Editing a nanobody against the toxin RelE

The target was the addiction module toxin RelE from Bacteria candidate phyla.

Target sequence: MYELRFHPQVDKELGDLPKLARQATKKIHFPKIASSPFEASKPLSGPRRKFRKYVFSHKGVSYRIVYEIDRDVEVVYVLMVGKREGFYERLKRRVKGG

Starting nanobody, numbered sequentially like the target: QVQLVESGGGLVQAGGSLRLSCAASGRTLSTFTVGWFRQAPGKEREFVAAINLFVDLTYYADSVKGRFTISRDNAKNTVYLQMNSLKPEDTAVYYCAAVSVFSGGLRNSEDYEYWGQGTQVTVSS

Co-folded model of the target and the binder:
């Protein structure tokens, strides 16, 4: 099982989710990513293809978790969590600024 | 600032059980990883178990899988290590340690920011 480490903004992003979606993310989706990070997601396309995208729906709303895998040390770096709308524009700013 | 205090160590016969506690003060541990490490005389400190309290994921060294269980009590800001089927080779000083999930670190003691003073566990044959 991979170690999960989190970008600091993920704490705020989880807090902004509806309570049940936040619980589902922590209890279902993060554990699935930790267990099978390559199988749970697909690479992003283009210049961001080192990042992987996990997609899920909760009560009709589509969510994204973007992460990077370090296979050598078995760590998943969770970069961003949020709704589909405007997600890639926010991701671009986060990876460009950091 | 986080202070960690271990308790629950002692002398036990092989096959016995102990429960260690790691009580935290200063901050709640809800966004931390808490790890247990142990050090036997003349040996390097080694990883035993960790819990990522942000997502409730647990991790174990192969030598303790199936015998040890790490758990939490948020109301008491405390992490526990239940040690069952104890063996003489489990004899060591046990330390709890904590690090923010945003700083990382799980299996490597160098990545942990806060440390307790340790509690002795002795398993007699």
């Amino acid at each position: 099982m991979y170690e999960l480490r989190f970008h600091p903004q993920v704490d705020k992003e989880l807090g902004d989710l509806p309570k049940l979606a936040r619980q589902a993310t922590k209890k279902i989706h993060f554990p699935k990513i930790a267990s099978s990070p390559f199988e749970a997601s697909k690479p992003l396309s283009g210049p961001r293809r080192k990042f992987r995208k996990y997609v899920f729906s909760h009560k009709g709303v589509s969510y994204r978790i973007v992460y990077e895998i370090d296979r050598d040390v078995e760590v998943v770096y969770v970069l961003m969590v949020g709704k589909r709308e405007g997600f890639y524009e926010r991701l671009k700013r986060r990876v460009k600024g950091g | 600032q986080v202070q960690l205090v271990e308790s629950g160590g002692g002398l036990v016969q092989a096959g016995g059980s102990l429960r260690l506690s790691c009580a935290a003060s200063g901050r709640t541990l809800s966004t931390f990883t808490v790890g247990w490490f142990r050090q036997a005389p003349g040996k390097e400190r080694e990883f035993v178990a960790a819990i990522n309290l942000f997502v409730d994921l647990t991790y174990y060294a192969d030598s303790v899988k199936g015998r040890f269980t790490i758990s939490r009590d948020n109301a008491k800001n405390t992490v526990y290590l239940q040690m069952n089927s104890l063996k003489p080779e489990d004899t060591a000083v046990y330390y709890c340690a904590a690090v923010s999930v945003f700083s990382g670190g799980l299996r490597n003691s160098e990545d942990y920011e806060y440390w307790g003073q340790g509690t002795q566990v002795t398993v007699s044959s």

Nothing was tested in the laboratory; all structures and effects on binding were computed.

The first mutant of the binder was p.Phe54Leu + p.Asp56Tyr + p.Gly104Ile + p.Gly105Ala. In CDR2, Phe54 had rested against target Phe6, Asp11, Leu14 and Lys26, and Asp56 had formed a salt bridge with target Lys27. In CDR3, Gly104 had grazed target Glu3 and Arg5, and the Gly105 backbone had hydrogen-bonded to that glutamate. Predicted binding was greatly reduced, so the starting design remained the baseline. No reliable binding arrangement emerged, perhaps partly because leucine filled less space than the phenyl ring.

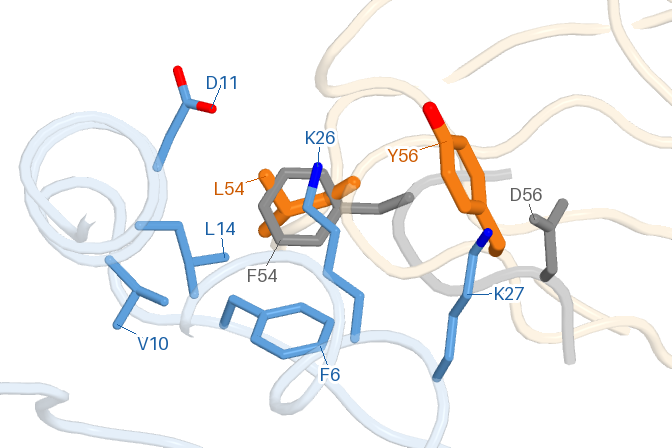
Binder edits p.Phe54Leu + p.Asp56Tyr near target Phe6, Leu14 and Lys27, with old side chains gray, new ones orange and target residues blue. Each close-up shows one of several predicted models, with close polar atoms joined by dashes; the text follows the consensus of the predictions, so the two can differ.

Next came p.Phe54Arg + p.Leu57Phe + p.Tyr59Gln + p.Ser103Arg. Further along CDR2 from Phe54, Leu57 had touched target Leu4 and Pro31, while Tyr59 had covered target Met1 to Glu3 and hydrogen-bonded to the Tyr2 backbone. CDR3 Ser103 had brushed target Arg5. The mutant was predicted to bind far worse and could not be placed with confidence. Putting a charge beside target Phe6 and Leu14 was one plausible cost.

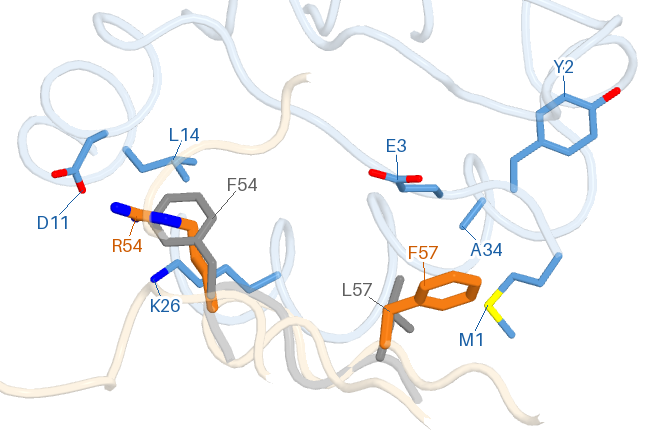
Edits p.Phe54Arg + p.Leu57Phe, overlaid on the baseline complex near target Tyr2, Leu14 and Lys26.

The pair p.Asn52Asp + p.Asp56Val changed CDR2 Asn52, which had hydrogen-bonded to the target's Leu4 backbone, and the partner of target Lys27. The modelled interface deteriorated sharply, leaving no dependable contacts. A charged aspartate cannot donate a side-chain hydrogen bond and valine cannot form a salt bridge, so either could have contributed.

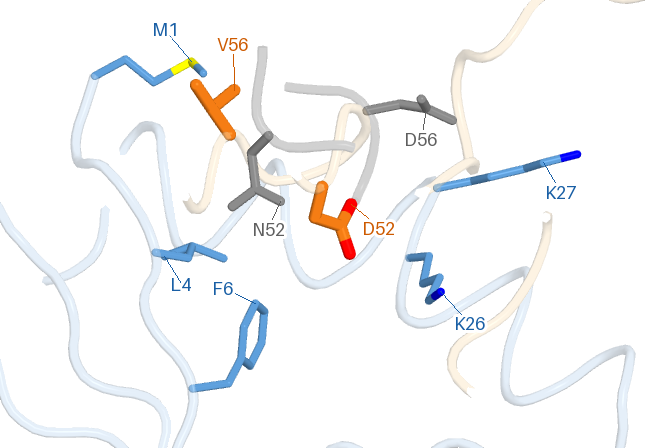
Edits p.Asn52Asp + p.Asp56Val with target Leu4, Phe6 and Lys27.

In p.Phe54Gln + p.Gly104Ile, the binder exchanged its ring against target Phe6 and Leu14 and its glycine near target Arg5. Predicted binding fell steeply, and the binder's position became uncertain. A polar amide probably suited that hydrophobic patch poorly, although isoleucine might also have strained CDR3.

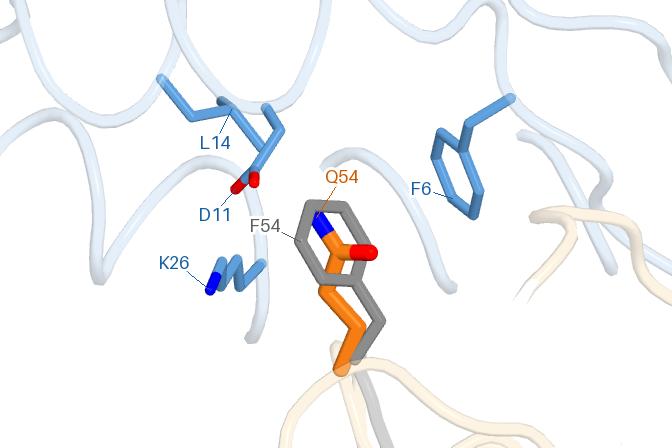
Edit p.Phe54Gln, overlaid on the baseline complex near target Phe6, Asp11, Leu14 and Lys26.

The mutant p.Leu57Trp + p.Tyr59Asp + p.Ser103Arg + p.Leu106Met altered residues lying along the target's N-terminal segment, including CDR3 Leu106, which had leaned on target Glu3. It was predicted to bind much worse. No trustworthy complex resulted; tryptophan may have been too bulky, or aspartate repelled by target Glu3.

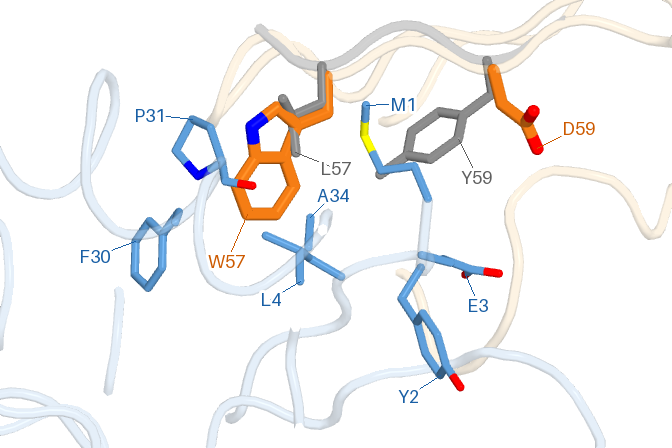
Edits p.Leu57Trp + p.Tyr59Asp, overlaid on the baseline complex near target Glu3, Leu4 and Pro31.

Both edits in p.Val99Ile + p.Gly105Thr lay in CDR3, where Val99 had made no lasting target contact and the Gly105 backbone had bonded to target Glu3. Predicted binding was improved, and this mutant became the baseline. Ile99 still lacked a steady partner, and Thr105 only brushed target Glu3, Arg5 and Val75, but the binder's Gly104 backbone gained a hydrogen bond to target Arg5. The edits may have settled the loop into a more suitable shape, though their separate contributions were unknown.

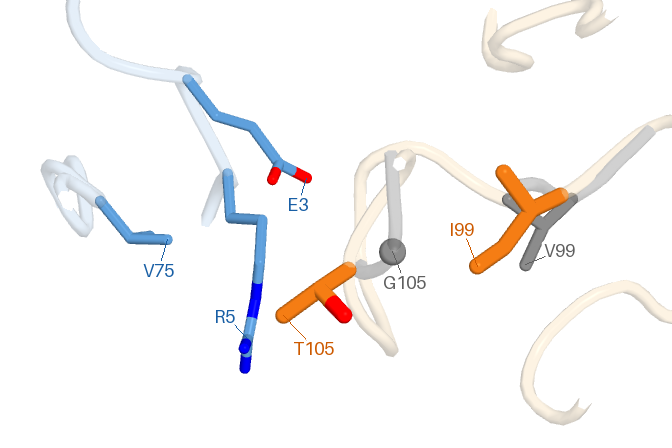
Edits p.Val99Ile + p.Gly105Thr with target Glu3, Arg5 and Val75.

That baseline received p.Thr31Ala + p.Phe54Asp + p.Phe102Gln + p.Leu106Phe. CDR1 Thr31 had grazed target Asp11, while binder Phe54 and CDR3 Phe102 had together covered target Phe6, His7, Pro8, Asp11 and Leu14. Binder Leu106 had contacted target Glu3. The modelled interface deteriorated severely. The binder docked differently, with Asp54 near the like charge of target Glu3, Gln102 bonded to the target's Leu4 backbone and Phe106 against target Asp11. Losing both original rings probably helped dislodge it.

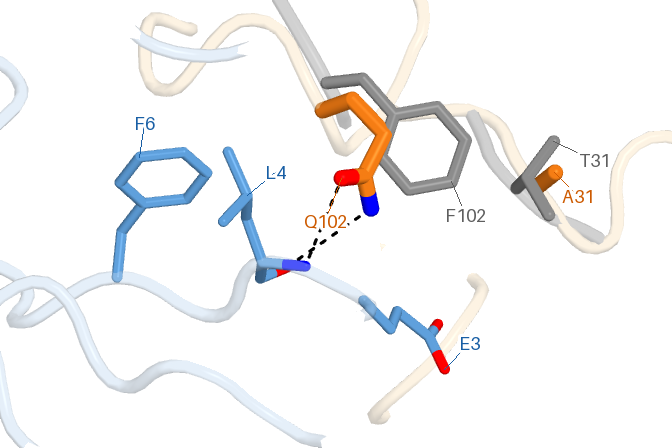
Edits p.Thr31Ala + p.Phe102Gln near target Glu3, Leu4 and Phe6, with the baseline binder overlaid on the mutant complex.

The same binder positions, spanning the target surface from Glu3 to Leu14, were changed in p.Thr31Ile + p.Phe54Met + p.Phe102Met + p.Leu106Val. Predicted binding was again greatly reduced. No convincing placement was found, suggesting that flexible hydrophobic chains might not substitute for flat rings.

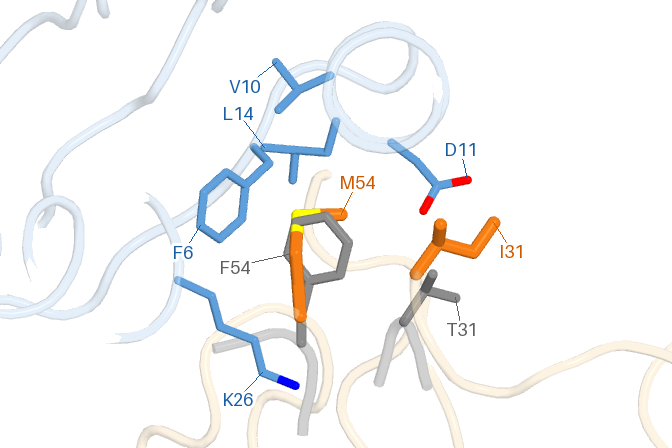
Edits p.Thr31Ile + p.Phe54Met with target Phe6, Asp11 and Leu14.

With p.Asn52Trp + p.Leu57Ser + p.Tyr59Leu + p.Leu106Arg, the changes fell on residues that had held target Met1 to Leu4 and Pro31. This mutant was predicted to bind far worse, and its contacts were unresolved. Shorter side chains at binder positions 57 and 59 may have sacrificed packing, while larger ones at 52 and 106 may have caused crowding.

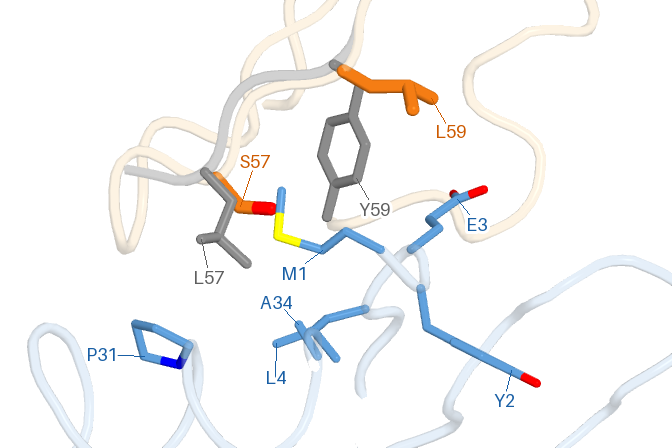
Edits p.Leu57Ser + p.Tyr59Leu, overlaid on the baseline complex near target Tyr2, Leu4 and Pro31.

The next mutant was p.Phe32Tyr + p.Asn52Ser + p.Ser103Tyr + p.Leu106Ala. CDR1 Phe32 had lacked a steady target contact, Asn52 had bonded to target Leu4, Ser103 had skimmed target Arg5, and Leu106 had met target Glu3 through both packing and a backbone hydrogen bond. The modelled interface improved, and all four edits joined the baseline.

Binder Tyr32 and Ser52 had no stable target partners, and Ala106 kept only the backbone bond. However, the backbones of binder Ser100, Val101 and Tyr103 now hydrogen-bonded to target Arg5. Binder Tyr59 left target Met1 and Tyr2 and bonded to the target's Leu4 backbone. Arginine donates hydrogen bonds readily to backbone carbonyls, so a closer fit of CDR3 around it was a likely benefit, though no single edit could be credited.

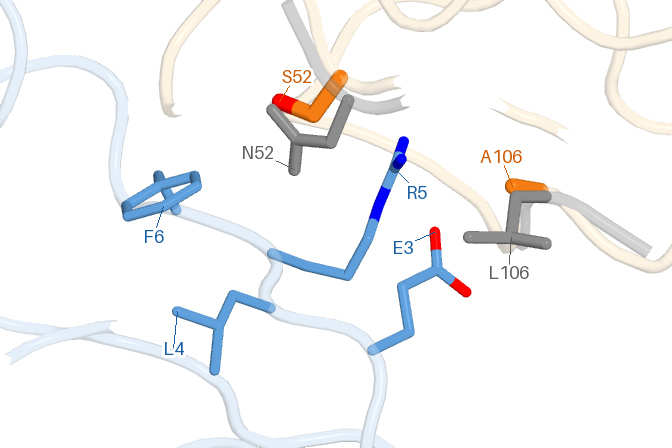
Edits p.Asn52Ser + p.Leu106Ala with target Glu3, Leu4 and Arg5.

Then came p.Thr58Leu + p.Tyr103Trp + p.Gly104Ser + p.Ala106Phe. CDR2 Thr58 had lightly touched target Met1, and the CDR3 residues had bonded through their backbones to target Arg5 or Glu3. Predicted binding dropped sharply, with no reliable docking. Added bulk may have distorted the loop, since even backbone bonds depend on room for the side chains.

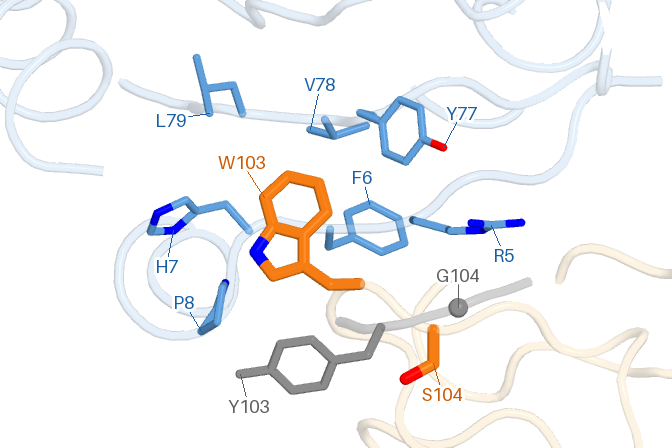
Edits p.Tyr103Trp + p.Gly104Ser with target Arg5, His7 and Tyr77.

In p.Tyr59Leu + p.Phe102Leu + p.Tyr103Leu + p.Thr105Asn, the replaced aromatic residues had lined target Glu3 to Pro8, and Thr105 had come to rest against target Val75. The mutant was predicted to bind much worse. Its orientation was uncertain, but leucines probably offered less packing surface, and at binder position 59 the hydrogen-bonding hydroxyl was gone.

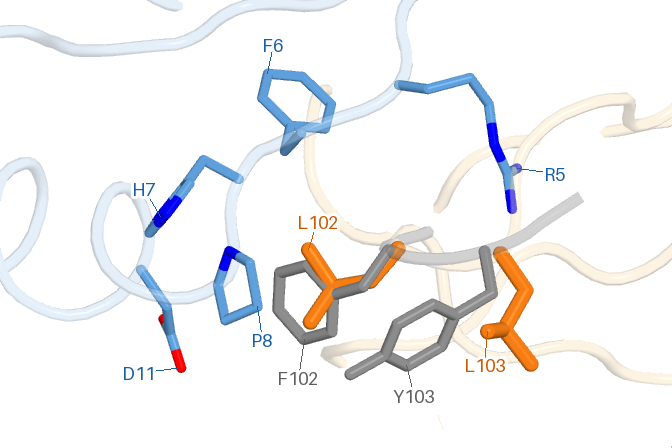
Edits p.Phe102Leu + p.Tyr103Leu, overlaid on the baseline complex near target Arg5, His7 and Pro8.

The combination p.Phe54Tyr + p.Asp56Phe + p.Leu57Pro + p.Gly104Asn followed. Phe54 had lain against target Phe6, Asp11 and Leu14, and Leu57 against target Met1, Leu4 and Pro31. Asp56 by now only grazed target Lys27, while Gly104 bonded to target Arg5. The modelled interface deteriorated greatly, and no credible complex remained. Among several possible causes, proline could have bent the CDR2 backbone.

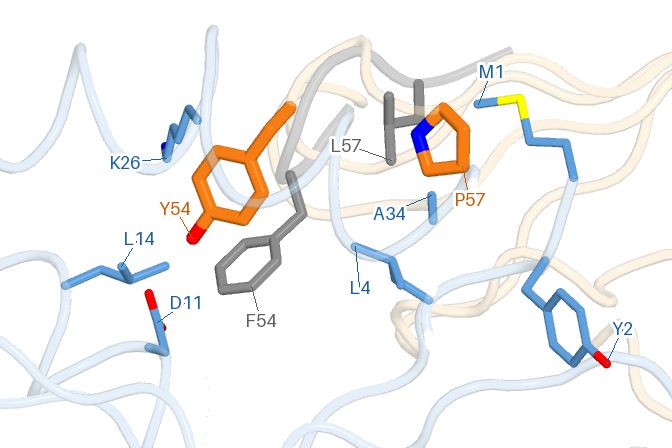
Edits p.Phe54Tyr + p.Leu57Pro, overlaid on the baseline complex near target Leu4, Asp11 and Leu14.

Neighbouring CDR3 residues changed in p.Val101Trp + p.Phe102Tyr. Val101 had touched target Phe6 and paired with it backbone to backbone, and Phe102 had spanned target Phe6, His7 and Pro8. Predicted binding was greatly reduced. Trp101 kept the contacts with target Phe6 and reached target Val10 and Asp11, but lost the bond to target Arg5, while Tyr102 retained only target Pro8. The larger side chains may have displaced the ring at position 102, at a cost the new contacts did not repay.

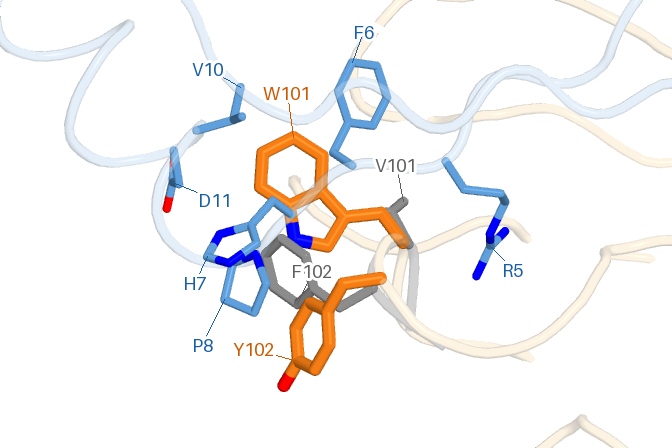
Edits p.Val101Trp + p.Phe102Tyr with target Phe6, Pro8, Val10 and Asp11.

The mutant p.Phe54Tyr + p.Val55Thr + p.Leu57Tyr + p.Gly104Arg altered the glycine bonded to target Arg5 and the hydrophobic face of CDR2, where Val55 had nestled against target Phe6 and Phe30. It was predicted to bind far worse and had no well-defined placement. Hydroxyls may have been costly to bury, and the new arginine may have repelled target Arg5.

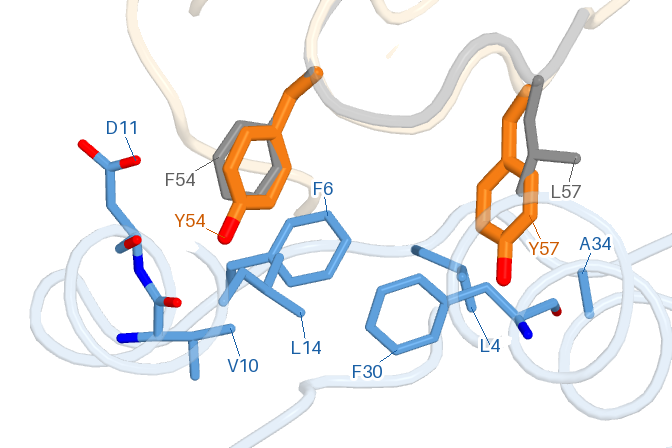
Edits p.Phe54Tyr + p.Leu57Tyr, overlaid on the baseline complex near target Leu4, Phe6, Leu14 and Phe30.

In p.Val55Ile + p.Tyr103Thr, the valine had contacted target Phe6 and Phe30, and the tyrosine's backbone had bonded to target Arg5. Predicted binding was reduced. Ile55 additionally reached target Lys26, but Thr103 merely brushed target Arg5. Binder Ser100 and Val101 lost their bonds to that arginine, although binder Phe102 gained one. This suggested that tyrosine had helped shape CDR3, without excluding a cost from isoleucine.

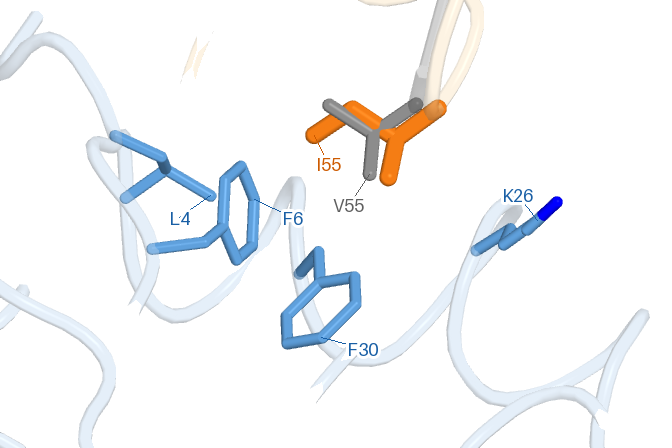
Edit p.Val55Ile with target Phe6, Lys26 and Phe30.

The best design overall carried p.Phe32Tyr + p.Asn52Ser + p.Val99Ile + p.Ser103Tyr + p.Gly105Thr + p.Leu106Ala. It was predicted to bind far better than the starting nanobody, through a confidently modelled interface.

Final sequence: QVQLVESGGGLVQAGGSLRLSCAASGRTLSTYTVGWFRQAPGKEREFVAAISLFVDLTYYADSVKGRFTISRDNAKNTVYLQMNSLKPEDTAVYYCAAISVFYGTARNSEDYEYWGQGTQVTVSS

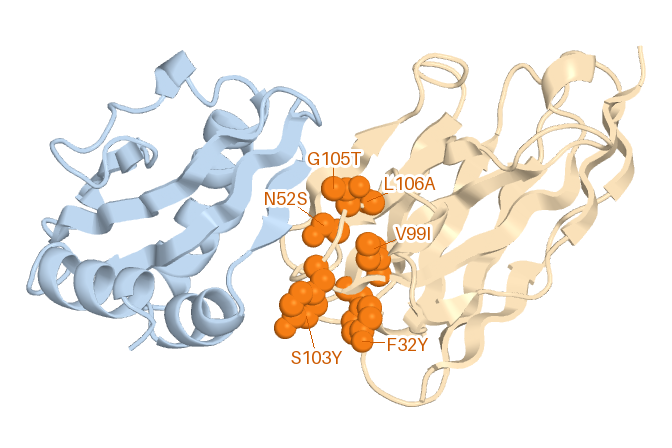
The final complex, with the target pale blue, the binder pale orange and side chains that differ from the start as orange spheres.

The predictions favored keeping the binder's main packing residues: Phe54 against target Phe6 and Leu14, Phe102 across target Phe6 to Pro8, and Tyr59 on target Glu3 with a hydrogen bond to the Leu4 backbone. Modest aliphatic side chains at binder Val55, Leu57 and Val101 covered target Leu4, Phe6, Phe30 and Pro31. Every mutant that replaced any of these binder residues fared worse, although none was changed alone.

Predicted gains came with a CDR3 that offered its backbone to target Arg5 while still reaching target Glu3. The favored loop had Ile99, Tyr103, a flexible Gly104, Thr105 against target Val75 and a small Ala106. The original polar contacts of binder Asn52 and Asp56 appeared dispensable in that setting. The predictions argued against adding charge or polarity to the hydrophobic face of CDR2, removing the contacting rings, or adding bulk at binder positions 101, 104 and 106.